Scientist: The binder covers a patch of helices and loops on molybdenum cofactor guanylyltransferase from Pinirhizobacter.

The target sequence, possibly a single domain, is MSLHAALVLAGGRSTRMGRDKAMLPWHGRSLLDHMIGLAREAGIDHVYVSGDRPGYRSIPDLTPGLGPLGGLASAAAALPDGRLLVLAVDMPRLTPGLLRALMDDDSYWRASDGCVCYEGAPLPMALELRLDTRAAMTHCLAAGGRGASLRALQQRIGAHVLATTPAIELMLASGNTPADWEALSS

The starting 64-residue minibinder is MTEEQAKALMKIEIKQAKQLKKEGRLTESTKEIFKELFNVLKEFDEDNDEEFKKLAKEFDEIIK

Here is the predicted structure of the unmutated complex.
Amino acid sequence: MSLHAALVLAGGRSTRMGRDKAMLPWHGRSLLDHMIGLAREAGIDHVYVSGDRPGYRSIPDLTPGLGPLGGLASAAAALPDGRLLVLAVDMPRLTPGLLRALMDDDSYWRASDGCVCYEGAPLPMALELRLDTRAAMTHCLAAGGRGASLRALQQRIGAHVLATTPAIELMLASGNTPADWEALSS
Amino acid sequence: MTEEQAKALMKIEIKQAKQLKKEGRLTESTKEIFKELFNVLKEFDEDNDEEFKKLAKEFDEIIK
């Protein structure tokens, strides 16, 4: 069976805002629960969480300190080949329609594409887990520094990068500071 | 990258190679991919780490 699942990158309890970002409230739910719900509304029944999150289908980060790519590589190691939707926890304005299109709209996928994502933000991305994309993760992590980013992975894979529209840019909005979260909530 | 991070990645690559071998899909071209990955990760070995030596031996057995 080919994988059809989502992974929410929630590894490490970010304290940039003095709080665990995944647990911030969003419209009556935690941000993490909101993101899981979006994936399920998009028709993705199997949702994993990268990190140490009791109560969730979590996959621990085996390479702590290597950023989101490290968490992705750890999760990928526990998952079979197939298509994985990768989400950040801090993008609450994503819609089920946008996520469903990345995973299921064949017009987004050129022959042999290993990854489809949008310009302007590395996530969300739909990633084919297979030998070459798995190897690319390790190569990027070993290169280190700027080479260990999700964008570096996408460049190494030759990801199909989609142009944005103003509506899509609003969906990709993210939060890193209390002011960001206040603006997103208004 | 630290030695501990490199060992974690080596374990990931060993697990993947074992799975392909079990499926009868560890071809010569695939072995070369794993050899290259392992060579890159070996550069992070420090102080004759015993776990690094064990992982290297396990890898050699898989790809031989």

Colleague: Its first helix lies against target Leu62, Thr63 and Ala77, and its second along the helix from Leu131 to Ala142. No binder here has been made or tested, so structures and binding effects are all predictions.

Scientist: Binder Ile12 rests on target Leu62 and Ala77, Gln16 grazes Arg134, and Glu46 has no stable contact. Does p.Ile12Thr + p.Gln16Leu + p.Glu46Asp make binding less effective?

Colleague: Yes, much less, as predicted. No reliable pose emerges. Smaller, polar threonine may suit that hydrophobic spot poorly, though the mutations can't be separated.

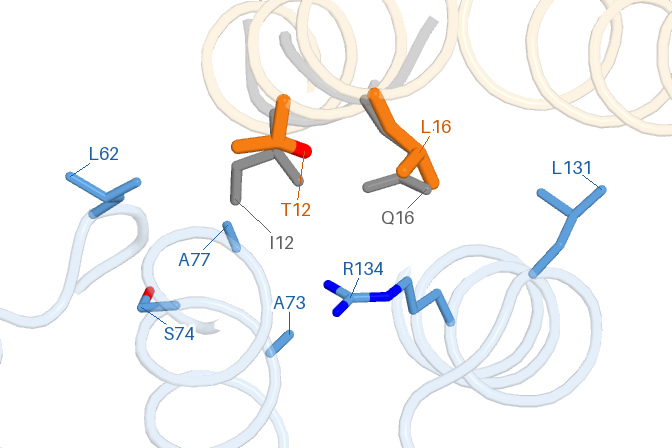
Binder p.Ile12Thr + p.Gln16Leu near target Leu62, Ala77 and Arg134, with old side chains gray, new ones orange and target residues blue. Each close-up shows one of several predicted models, with close polar atoms joined by dashes; the text goes by what most predictions agree on, which may be fewer bonds.

Scientist: Binder Leu9 touches target Thr63 and Leu141, Glu13 hydrogen-bonds to Thr138, and Leu20 brushes Leu131. Does p.Leu9Trp + p.Glu13Leu + p.Leu20Tyr disrupt association?

Colleague: No, it is predicted to promote it, and this variant becomes the parent, our best design so far. Trp9 additionally reaches target Ala73, Ser74 and Ala77, Tyr20 settles against Leu131, and Leu13 makes no lasting contact. Aromatic packing may outweigh the lost hydrogen bond, but no mutation earns individual credit.

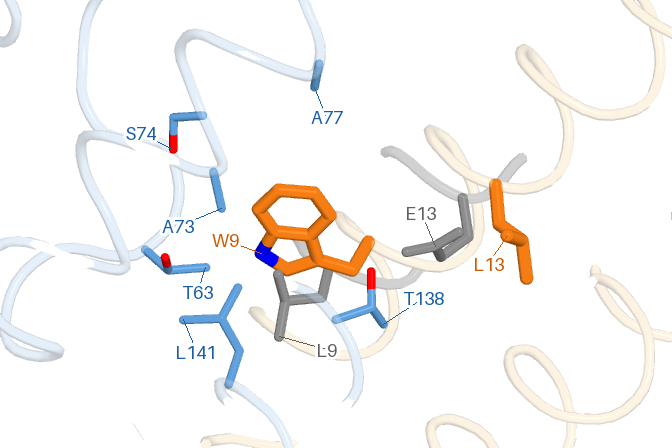
Binder p.Leu9Trp + p.Glu13Leu with target Thr63, Ala73, Ser74, Ala77, Thr138 and Leu141.

Scientist: Binder Ile33 sits on target Leu131, Lys35 has no regular partner, and Val40 skims His139 and Ala142. Is p.Ile33Glu + p.Lys35Arg + p.Val40Ala going to bind worse?

Colleague: Yes, far worse in the model. Glu33 only grazes target Ala135, Ala40 only grazes Ala142, and Arg35 stays unengaged. Trading hydrophobic packing for a charge may contribute.

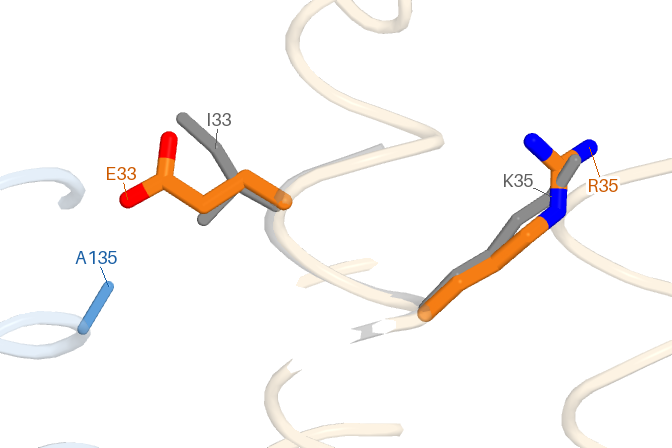
Binder p.Ile33Glu + p.Lys35Arg near target Ala135, with the parent overlaid on the variant's pose.

Scientist: Binder Gln5 touches target Thr63 and hydrogen-bonds to Pro64's backbone. How would p.Gln5Leu change the interaction?

Colleague: It is expected to weaken it greatly. Leu5 meets target Leu62, Thr63 and Ala73, but the binder shifts, and its Trp9 loses Thr63, Ser74 and Leu141. Leucine's side chain cannot hydrogen-bond, so the glutamine probably helps set the helix's position.

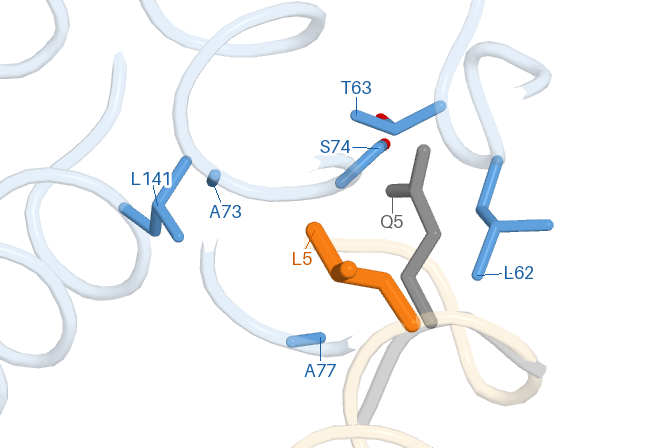
Binder p.Gln5Leu near target Leu62, Thr63 and Ala73, with the parent overlaid on the variant's pose.

Scientist: Binder Leu37 lies against target Ala135, Thr138 and His139. With p.Leu37Ala, is binding tightened or loosened?

Colleague: Tightened, by the look of the prediction, so this is the new parent. Ala37 keeps only Thr138, while binder Val40 now packs against target His139 and Ala142. A smaller side chain may let the helices sit closer.

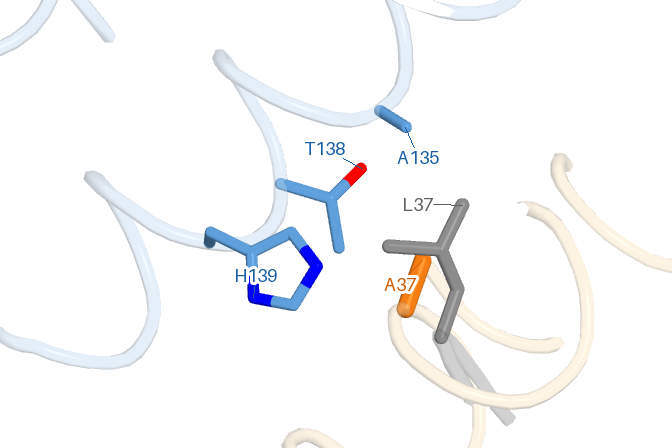
Binder p.Leu37Ala with target Ala135, Thr138 and His139.

Scientist: Binder Thr30 contacts target Leu131. Does p.Thr30Asp make the binder less effective?

Colleague: No, it is predicted to be about equally effective, and the parent stays. Asp30 still touches Leu131, perhaps because its charge can remain in water.

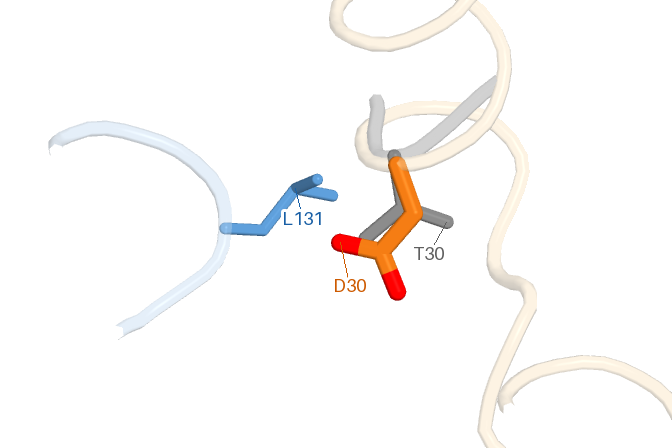
Binder p.Thr30Asp beside target Leu131.

Scientist: Does p.Ile33Leu disrupt association, given that the binder's isoleucine rests on target Leu131?

Colleague: Yes, severely in the model. Leu33 retains Leu131 and adds Asp132, so the contacts don't explain it. Isoleucine's branching near the backbone may matter to the fit.

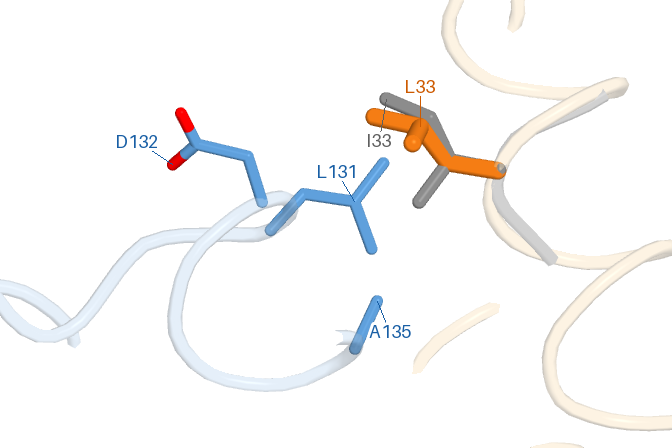
Binder p.Ile33Leu with target Leu131, Asp132 and Ala135.

Scientist: Binder Arg25, in a loop, forms a salt bridge with target Asp81; Val40 contacts His139 and Ala142, and Leu41 contacts Thr138. Will p.Arg25Tyr + p.Val40His + p.Leu41His bind worse?

Colleague: Yes, much worse, computationally, with no dependable pose. Removing the bridge's positive charge could be responsible, as could putting polar rings in place of aliphatic side chains.

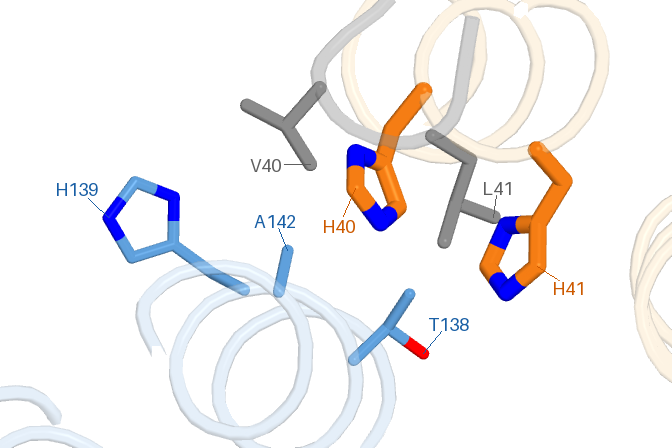
Binder p.Val40His + p.Leu41His near target Thr138, His139 and Ala142.

Scientist: Binder Gln16 brushes target Arg134, while Val40 and Leu41 cover Thr138, His139 and Ala142. How would p.Gln16Leu + p.Val40Thr + p.Leu41Trp change the interaction?

Colleague: The prediction is a sharp weakening. Leu16 skims target Leu131 and Arg134, Thr40 keeps only His139, and Trp41 spans Thr138, Leu141 and Ala142. Elsewhere, binder Gln5 loses its hydrogen bond and Trp9 leaves Ala77. Added bulk might unsettle the first helix, though no mutation is isolated.

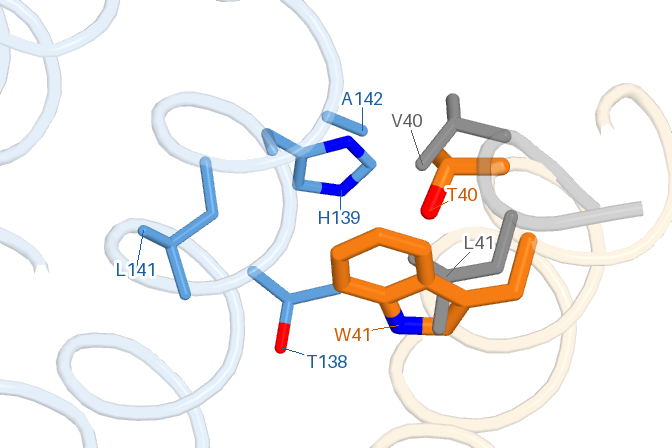
Binder p.Val40Thr + p.Leu41Trp with target Thr138, His139, Leu141 and Ala142.

Scientist: Binder Tyr20 lies on target Leu131, Phe44 on Ala142, and Gln16 just reaches Arg134. Does p.Gln16Arg + p.Tyr20Met + p.Phe44Ala tighten or loosen binding?

Colleague: It looks greatly loosened in the prediction, which finds no convincing pose. Losing aromatic packing could contribute, as could placing a positive charge near target Arg134.

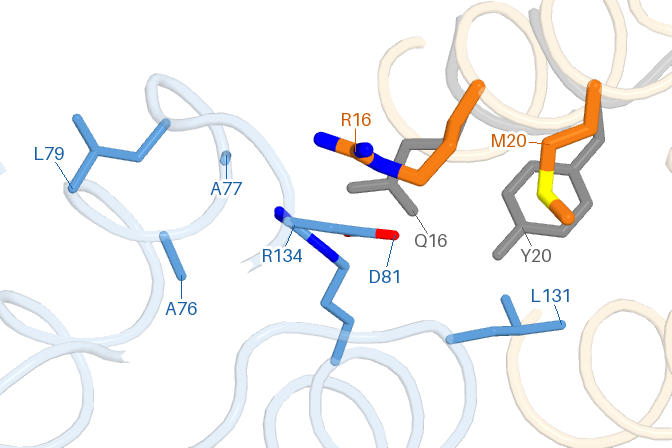
Binder p.Gln16Arg + p.Tyr20Met near target Asp81, Leu131 and Arg134.

Scientist: Binder Glu36 makes glancing contact with target His139. Does p.Glu36Lys leave the binder less effective?

Colleague: No, it is predicted to be more effective, and it becomes the parent. Lys36 also just grazes His139, so contacts offer no explanation. Reversing the charge may improve longer-range electrostatics.

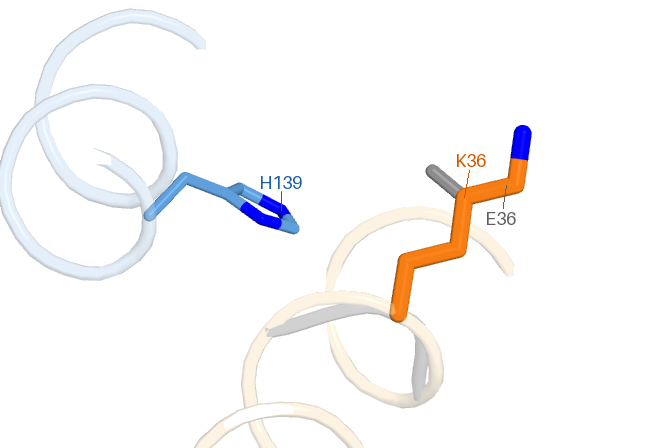
Binder p.Glu36Lys beside target His139.

Scientist: Met1, at the binder's tip, leans on target Leu141. Does p.Met1Asp disrupt association?

Colleague: Yes, the modelled association is badly disrupted, with no trustworthy pose. A short, charged side chain probably cannot replace methionine against that hydrophobic surface.

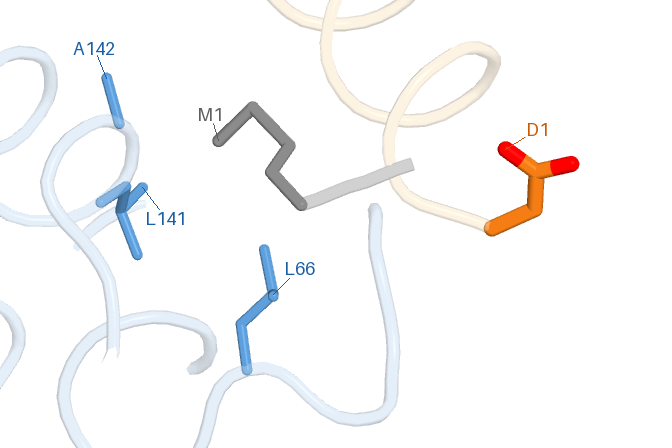
Binder p.Met1Asp, laid onto the parent's pose, near target Leu66, Leu141 and Ala142.

Scientist: In this parent, binder Ile33 touches target Leu131 and Asp132. Is p.Ile33Ala going to bind worse?

Colleague: Yes, far worse by prediction, and it cannot be placed with confidence. Alanine may leave a gap. Since leucine also fares poorly, shape seems to matter alongside hydrophobicity.

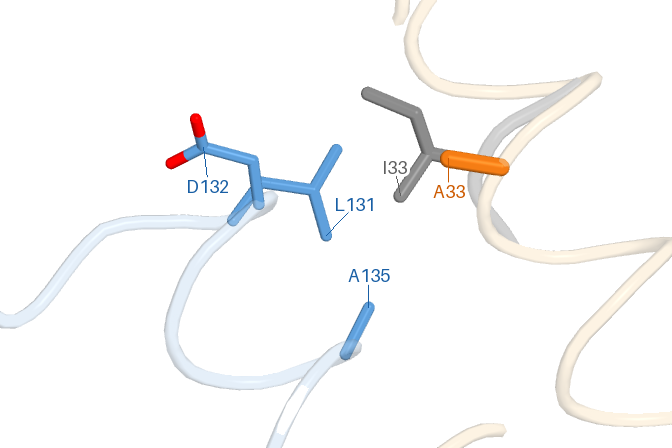
Binder p.Ile33Ala, laid onto the parent's pose, near target Leu131, Asp132 and Ala135.

Scientist: How would p.Tyr20Phe change the interaction, where the binder's tyrosine rests against target Leu131?

Colleague: It likely wouldn't, according to the model, so Tyr20 stays. Phe20 keeps that contact, suggesting the hydroxyl is dispensable.

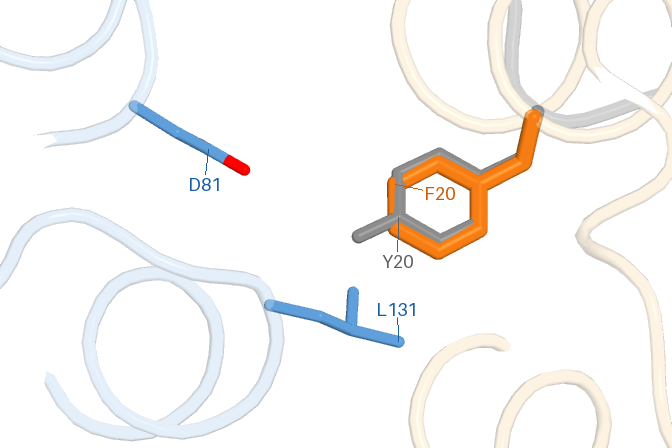
Binder p.Tyr20Phe with target Asp81 and Leu131.

Scientist: Binder Ala8 lightly touches target Thr63. With p.Ala8Pro, is binding tightened or loosened?

Colleague: Seemingly neither, as computed, and the parent is unchanged. Pro8 nestles against target Leu62 and Thr63, while binder Trp9 trades Thr63 for Leu62. The added packing may offset proline's usual cost in a helix.

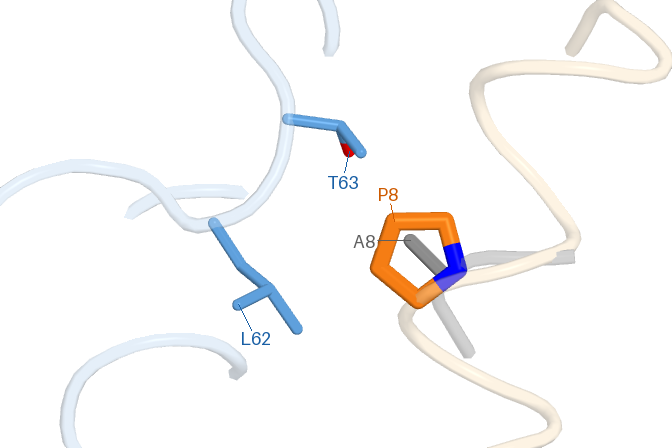
Binder p.Ala8Pro with target Leu62 and Thr63.

Scientist: Which design comes out best overall?

Colleague: The one carrying p.Leu9Trp + p.Glu13Leu + p.Leu20Tyr + p.Glu36Lys + p.Leu37Ala. It is predicted to bind far better than the start, with a confidently modelled interface.

Its sequence is MTEEQAKAWMKILIKQAKQYKKEGRLTESTKEIFKKAFNVLKEFDEDNDEEFKKLAKEFDEIIK

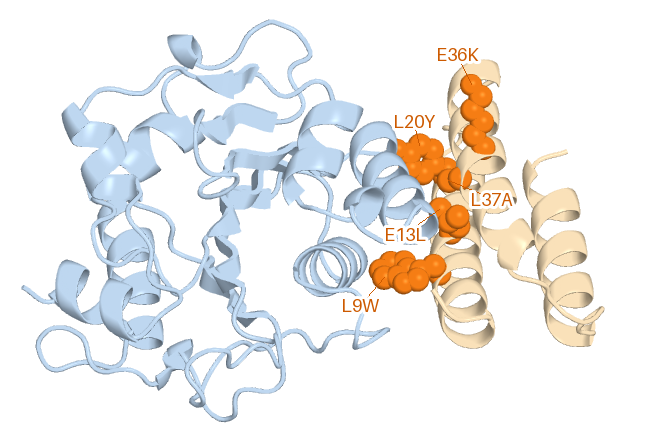
The final complex, with the target pale blue, the binder pale orange and side chains that differ from the start as orange spheres.

Scientist: What does this target want from a binder?

Colleague: The predictions favor hydrophobic cover positioned by polar contacts. Binder Gln5 hydrogen-bonds to target Pro64's backbone, Met1 covers Leu141, and Ile33 fits against Leu131; each single replacement tried at these positions is very costly. Position 37 prefers alanine to leucine, 36 prefers lysine to glutamate, and 20 accepts tyrosine or phenylalanine. Position 8 tolerates proline, and 30 aspartate.

Less certainly, because they change only in groups, the predictions favor binder Trp9 against target Ala73 and Ser74, Ile12 against Leu62 and Ala77, Arg25 paired with Asp81, and hydrophobic Val40, Leu41 and Phe44 along Thr138 to Ala142. They argue against charge at binder position 1, reshaping Ile33, and trading Gln5's hydrogen bond for extra packing.